Side-chain variants of a nanobody against a cupin barrel protein

An aspartate on a helix near the C-terminus was the most distinctive residue of the site on the target, a Cupin 2 conserved barrel domain-containing protein. Much of the CDR2 loop of the binder, a 118-residue nanobody, gathered around it.

Target sequence: MTSATRDEVPVALEGDGLELRVKPIGGGMSIGYLTLPRGTDMGPALKGMPGDACQCPHWGYVLKGRIRMRTAGGEETFEAGQAYYWSPGHVPVVEEDCELVEFSPTEEFEKVIDHVVSQAG

Starting binder sequence: ELQLVESGGGLVQAGGSLTVSCAASGFPVGDAYTGWSRQAPGKERELVAYIGFSGRTNYEDTVKGRFTISRDNAKNTLYLQMNSLKPEDTAMYYCARLGFASSNYLYWGQGTQVTVSG

Predicted starting complex, target first:
Amino acid sequence: MTSATRDEVPVALEGDGLELRVKPIGGGMSIGYLTLPRGTDMGPALKGMPGDACQCPHWGYVLKGRIRMRTAGGEETFEAGQAYYWSPGHVPVVEEDCELVEFSPTEEFEKVIDHVVSQAG
Amino acid sequence: ELQLVESGGGLVQAGGSLTVSCAASGFPVGDAYTGWSRQAPGKERELVAYIGFSGRTNYEDTVKGRFTISRDNAKNTLYLQMNSLKPEDTAMYYCARLGFASSNYLYWGQGTQVTVSG
């Protein structure tokens, strides 16, 4: 069995007010605690991925704020108090300073992070 | 508080091998995206190799199969083993903690010079 508070999960990436805390938790899954400031649009960082979108599925919960998911079929908004499933093909756009906890397949999540890191510069 | 101190550079013959090291303080290397960048004279800095939170490694195409990134979390140290070195690998090598694209988060001291003659 395993558990983690936000502060126990180490910071893997940060910058521009964004913070990604992530660690593997077993079963091929990772827990992530994300801090995303208002105005963050992941579209540019995801350009070049299939569909120019994140292909990693996420299961999570919005702790604070509001976030919009842009997909090929349109947009949906998620806010504090909602549990979610974000299917492959989503682009996050942050409407209000957002904090979330989410669970993702480690391999698929790392592919997205690898792409985002390779766009650095 | 955060420090990355590179060492182990030097002059080496083409076809030779060299390992450079990076002693980190202020954060655990095993928890963050860290890697090696290099800058040749007159060239832009390029990310050569990095290692992620789960230990997954990534390499720039021109060094794949020749360079190996690794870390020792107990010593908080990052390594780059460079084999089959070529003159075009000549550069200043910098250890880096990576960030998001718009805030590329690089910490380095003076770097460590690798010179491949030959």
């Amino acid at each position: 069995m395993t558990s983690a508070t936000r502060d126990e999960v180490p910071v893997a990436l940060e910058g521009d007010g964004l913070e990604l805390r992530v660690k593997p938790i077993g079963g091929g899954m990772s827990i992530g605690y994300l801090t995303l400031p208002r105005g963050t649009d992941m579209g540019p960082a995801l350009k070049g991925m299939p569909g120019d979108a994140c292909q990693c599925p996420h299961w999570g919960y919005v702790l604070k704020g509001r976030i919009r998911m842009r997909t090929a079929g349109g947009e949906e908004t998620f806010e504090a108090g909602q549990a979610y499933y974000w299917s492959p093909g989503h682009v996050p756009v942050v409407e209000e300073d957002c904090e979330l906890v989410e669970f993702s397949p480690t391999e698929e999540f790392e592919k997205v992070i690898d792409h985002v890191v390779s766009q650095a510069g | 508080e955060l420090q990355l101190v590179e060492s182990g550079g030097g002059l080496v013959q083409a076809g030779g091998s060299l390992t450079v090291s990076c002693a980190a303080s202020g954060f655990p290397v095993g928890d963050a995206y860290t890697g090696w960048s290099r800058q040749a004279p007159g060239k832009e800095r390029e990310l050569v190799a990095y290692i992620g939170f789960s230990g997954r490694t990534n390499y720039e195409d021109t060094v794949k199969g020749r360079f190996t990134i690794s870390r020792d979390n107990a010593k908080n140290t990052l390594y780059l083993q460079m084999n089959s070195l070529k003159p075009e690998d000549t550069a200043m090598y910098y250890c880096a903690r990576l960030g998001f694209a718009s805030s590329n988060y690089l910490y380095w001291g003076q770097g460590t010079q690798v010179t491949v003659s030959g």

All structures and binding outcomes here were computed, with no affinity measurements behind them. Residues were numbered sequentially along each chain rather than by an antibody scheme, which made the target's aspartate Asp114.

(1) With Ala101→Gly in CDR3, the binder was predicted to hold the target about as firmly as the starting design did. The alanine only grazed target Ala120, and the glycine lay at the margin of target Asp16 and Ala120. The methyl group seemed to matter little in this setting, and the swap was not kept.

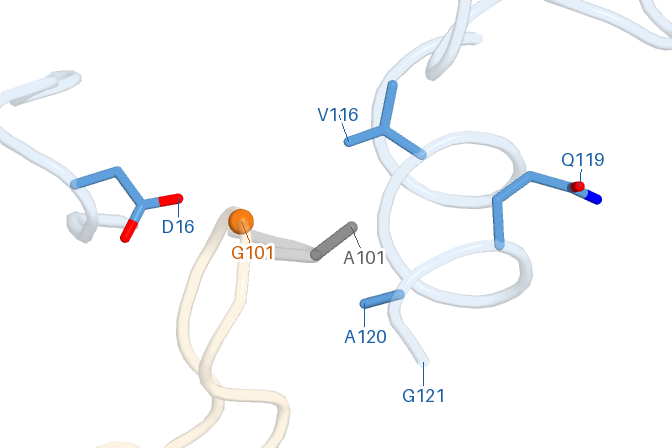
Ala101→Gly, with the old side chain in gray, the new residue in orange, and target residues including Asp16, Ala120 and Gly121 in blue. Each close-up shows one of several predicted models, with close polar atoms joined by dashes; only those that persist from model to model count as bonds in the text.

(2) Asn104→Arg in CDR3 made for a better predicted binder. Both residues rested against target Ala120, but the arginine also hydrogen-bonded to the backbone of target Ser118 and Ala120. The target's helix ended here, and the exposed carbonyls at a helix C-terminus probably suited a long, positive donor. Binder Tyr33 also gained a hydrogen bond to target Asp114, while binder Tyr50 lost one. The swap was carried forward.

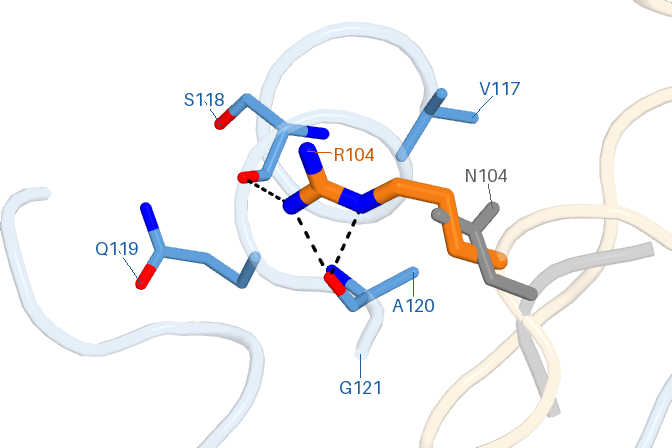
Asn104→Arg beside target Ser118, Gln119 and Ala120.

(3) Once Ala32→Tyr was made in CDR1, the modelled grip was about as tight as that of the best design so far. The ring lay against target Val11 and Ala12, which the alanine had only brushed. Binder Arg97 meanwhile exchanged its hydrogen bond to the backbone of target Val11 for a salt bridge with target Glu14. The added contact brought no evident benefit, and Ala32 stayed.

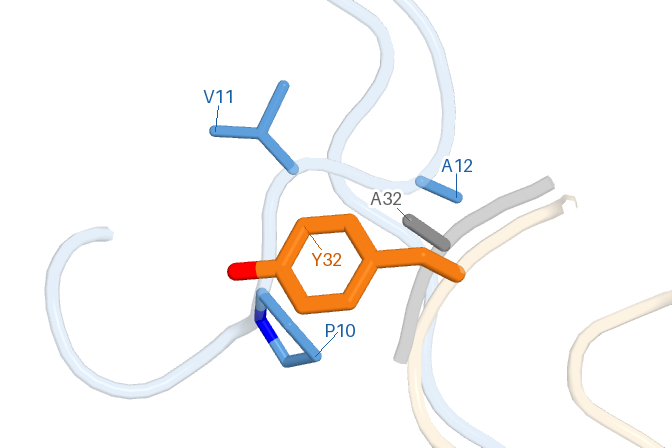
Ala32→Tyr beside target Pro10, Val11 and Ala12.

(4) The Arg104→Trp variant was predicted to bind far less tightly than the best design so far. The indole made contact with target Val117 and Ala120, but the hydrogen bonds to the helix end disappeared, as did the bond from binder Tyr33 to target Asp114. Hydrophobic contact apparently could not replace those polar interactions.

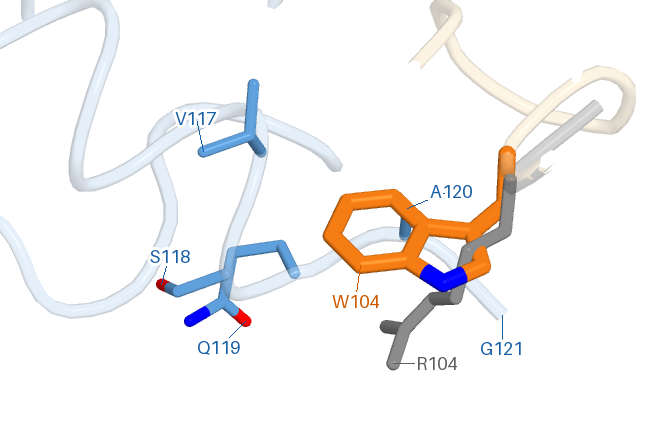
Arg104→Trp beside target Val117, Ser118 and Ala120.

(5) With Ser54→Lys in CDR2, the binder was computed to hold the target less firmly. The serine had hydrogen-bonded to target Glu110, whereas the lysine lay along target Thr106 and Glu110 and bonded to the latter through its backbone. No salt bridge appeared despite the opposite charges, so the long side chain may have added bulk for little return. It was not kept.

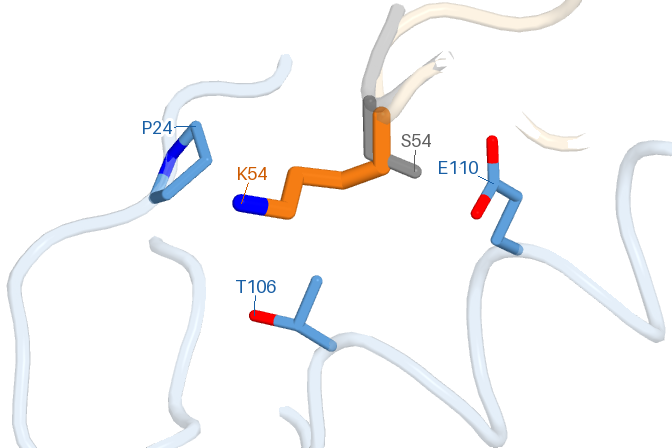
Ser54→Lys beside target Pro24, Thr106 and Glu110.

(6) Tyr33→Val in CDR1 made for a worse predicted binder. The tyrosine had spanned the site, pairing its backbone with target Ala12 on a strand while lying against Ile113, Asp114 and Val117 of the target helix and hydrogen-bonding to Asp114. Valine kept only the Val117 contact, and binder Asn58 also let go of Asp114. The shorter side chain probably could not bridge strand and helix, and Tyr33 stayed.

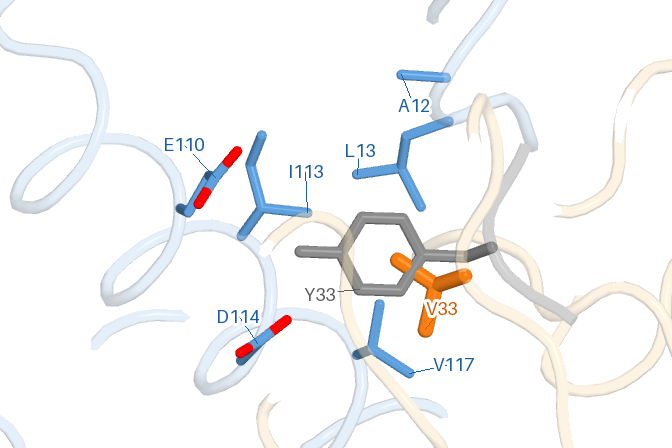
Tyr33→Val beside target Ala12, Ile113, Asp114 and Val117.

(7) Once Arg104→Tyr was made, the modelled grip was far looser than that of the best design so far. The ring sat against target Ala120 and Gly121, but its hydroxyl did not reproduce the arginine's hydrogen bonds. Binder Ala101 also lost its backbone pairing with target Gly121. As with tryptophan, an aromatic ring seemed poorly matched to the helix end.

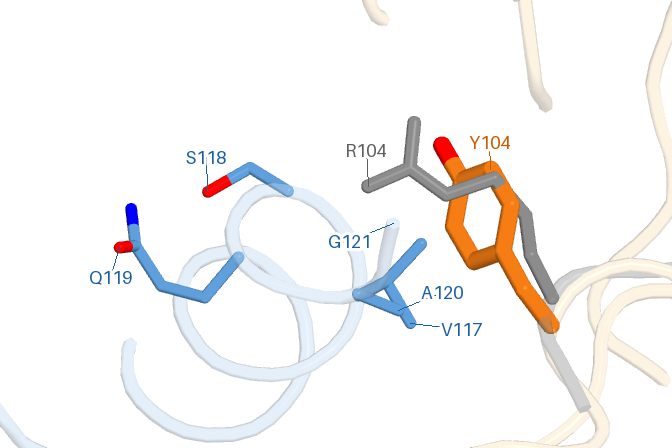
Arg104→Tyr beside target Ser118, Ala120 and Gly121.

(8) The Leu106→Asp variant, altered in CDR3, was expected to bind less tightly than the best design so far. The leucine had leaned on target Glu14, and the aspartate put a negative charge next to that carboxylate. Repulsion was a likely cause, although binder Tyr33 also lost contact with target Asp114 and Val117. A new salt bridge from binder Arg97 to Glu14 did not compensate, and the leucine was retained.

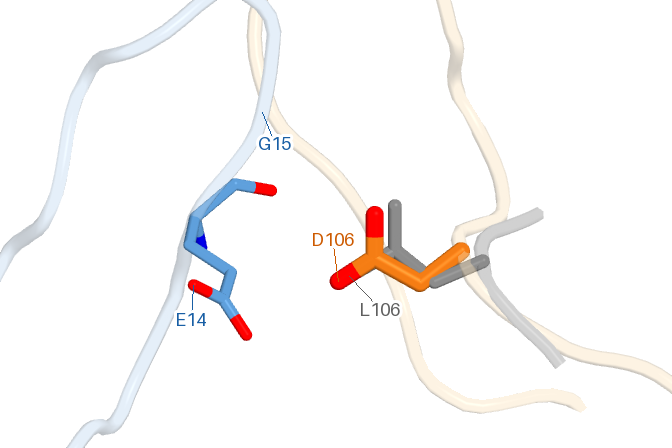
Leu106→Asp beside target Glu14 and Gly15.

(9) With Leu98→Val in CDR3, the binder was predicted to hold the target less firmly. Both side chains only skimmed target Leu13 and Val117, so their direct contacts did not explain the result. A β-branched residue may have shifted the loop, since binder Ala101 lost its contacts with target Asp16 and Gly121. The swap was dropped.

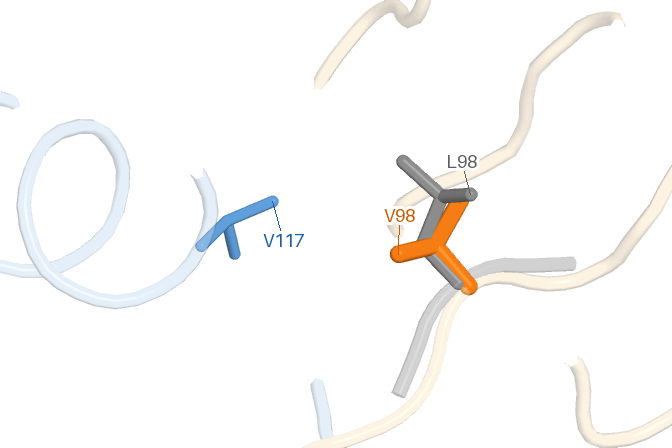
Leu98→Val beside target Val117.

(10) Arg56→Ile in CDR2 made for a worse binder in the computation. The arginine had run along target Glu110 and Lys111 and formed a salt bridge with target Asp114, which the isoleucine scarcely reached. Binder Tyr33 and Tyr50 also lost hydrogen bonds to that aspartate, suggesting that the charge pair steadied a wider polar network. Arg56 stayed.

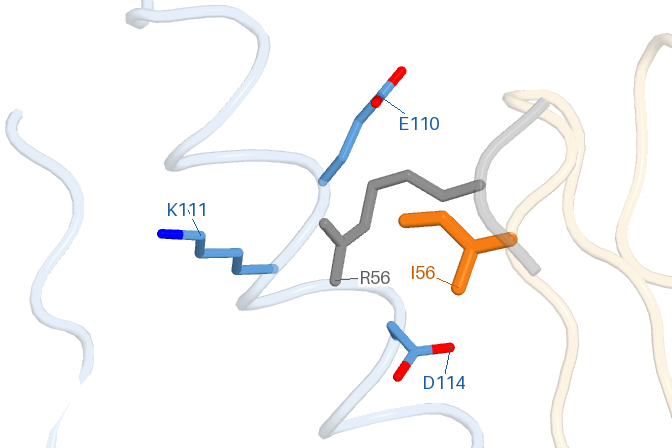
Arg56→Ile beside target Glu110, Lys111 and Asp114.

(11) Once Arg104→Asp was made, the binder was predicted to grip the target more loosely than the best design so far. The hydrogen bonds to target Ser118 and Ala120 vanished, and the aspartate found no lasting contact, as might be expected of a short acid near backbone carbonyls. The penalty was smaller than for the aromatic residues, hinting that their bulk carried a cost of its own. Arg104 was retained.

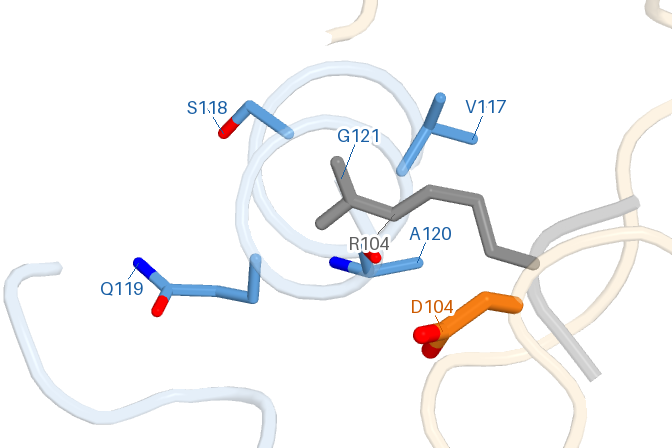
Arg104→Asp beside target Ser118, Gln119 and Ala120.

(12) The Ala101→Gly variant, now made with Arg104 present, was predicted to bind more tightly than the best design so far. Glycine gave up the alanine's contact with target Asp16 and kept its backbone pairing with target Gly121, while binder Tyr33 settled against target Ala12. These contacts did not clearly explain the gain, though a flexible glycine may have eased the pairing. Because the same swap had been neutral in variant 1, its value appeared to depend on Arg104. It was carried forward.

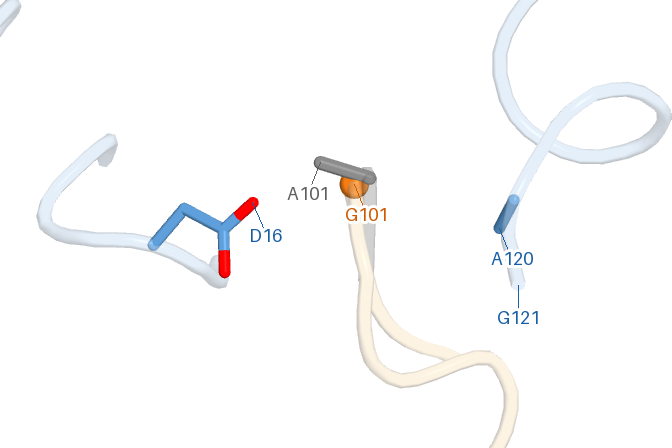
Ala101→Gly beside target Asp16, Ala120 and Gly121.

(13) With Asp31→Tyr in CDR1, the modelled binder held the target about as firmly as before. The tyrosine preserved the contact with target Pro10 and extended to target Lys23. As at neighbouring binder position 32, extra aromatic surface seemed to add little, and Asp31 stayed.

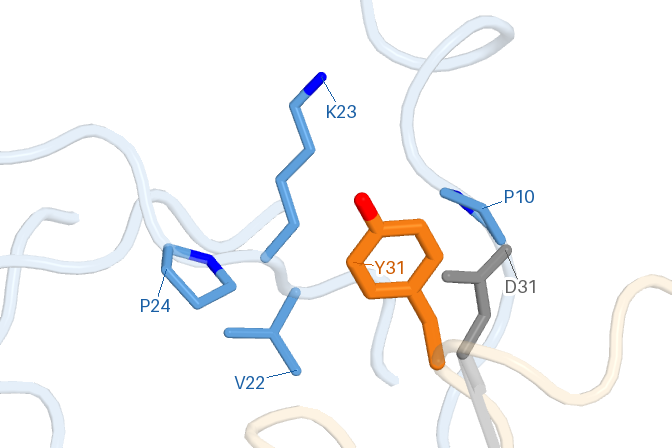
Asp31→Tyr beside target Pro10, Val22, Lys23 and Pro24.

(14) Ser54→Ala in CDR2 made for a better predicted binder. The hydroxyl's hydrogen bond to target Glu110 was lost, but the backbone bond remained, and the backbones of binder Gly55 and Arg56 now bonded to Glu110 too. Binder Phe53 traded contact with target Pro24 for target Phe109. Removing the hydroxyl without adding a lysine's bulk may have let the turn close around the glutamate. The swap was carried forward.

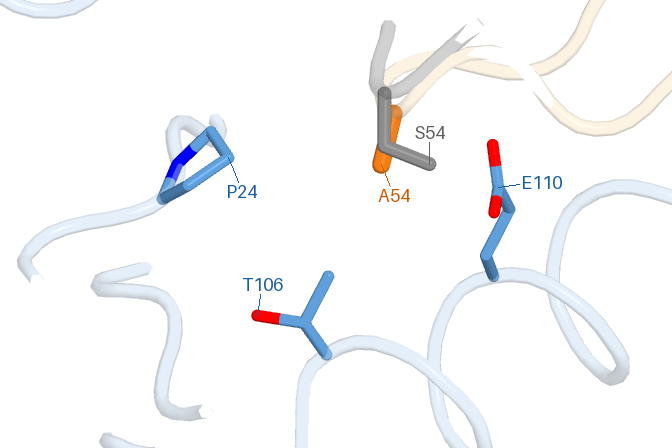
Ser54→Ala beside target Pro24, Thr106 and Glu110.

(15) Once Gly99→Glu was made in CDR3, the computed grip was far looser than that of the best design so far. The glycine had lightly touched target Leu13, Glu14 and Ala120. The glutamate instead pressed on target Gly15, a contact that binder Phe100 lost, and binder Arg97 lost its bond to the backbone of target Val11. Crowding and repulsion from target Glu14 and Asp16 were both plausible causes. Gly99 stayed.

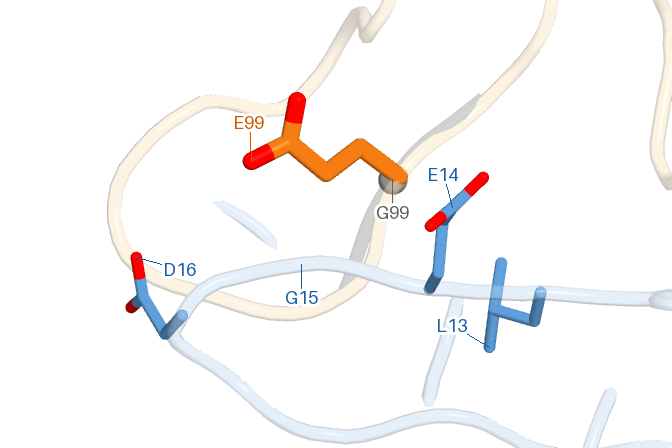
Gly99→Glu beside target Leu13, Glu14, Gly15 and Asp16.

(16) The Gly52→Leu variant, altered in CDR2, was predicted to bind less tightly than the best design so far. Where the glycine had hardly met the target helix, the leucine lay against its Glu110, Ile113 and Asp114. However, binder Tyr33 lost its hold on target Asp114, and binder Leu98 left target Val117. The new side chain probably displaced more useful contacts than it made, and it was not kept.

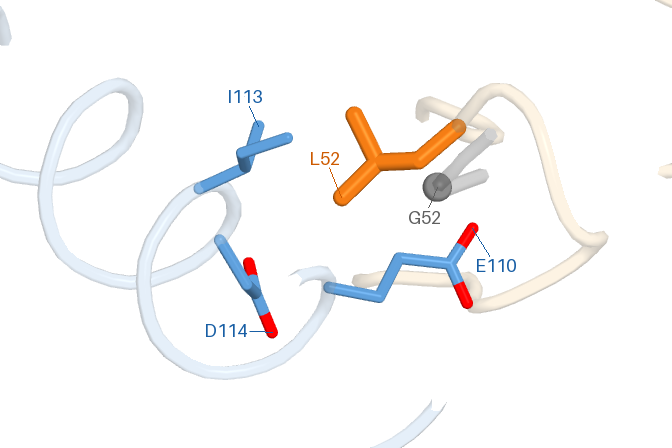
Gly52→Leu beside target Glu110, Ile113 and Asp114.

The best design overall was variant 14, carrying Ser54→Ala/Ala101→Gly/Asn104→Arg. It was predicted to bind far better than the starting design, and its interface was modelled with confidence.

Final binder sequence: ELQLVESGGGLVQAGGSLTVSCAASGFPVGDAYTGWSRQAPGKERELVAYIGFAGRTNYEDTVKGRFTISRDNAKNTLYLQMNSLKPEDTAMYYCARLGFGSSRYLYWGQGTQVTVSG

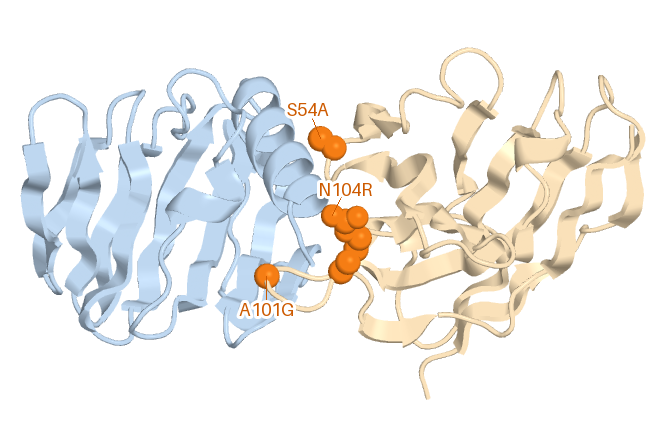
The whole final complex, with the target in pale blue, the binder in pale orange, and Ser54→Ala/Ala101→Gly/Asn104→Arg as orange spheres.

Taken together, the predictions favored a binder that engaged the target helix through polar groups along its length. Target Asp114 was best served by a positive side chain at binder position 56 and a hydrogen-bonding aromatic at 33, alongside binder Tyr50 and Asn58. Target Glu110 suited the CDR2 backbone with a small alanine at 54, and the helix end suited arginine at 104. Binder Phe53 and Phe100 supplied hydrophobic contact, although neither was varied. The predictions also favored glycine at binder positions 52, 99 and, with Arg104 present, 101, as well as leucine at 98 and 106. They gave no reward for tyrosine at 31 or 32, and they disfavored aromatic rings at 104, acids at 99, 104 or 106, larger side chains at 52 or 54, and shorter β-branched ones at 33, 56 or 98.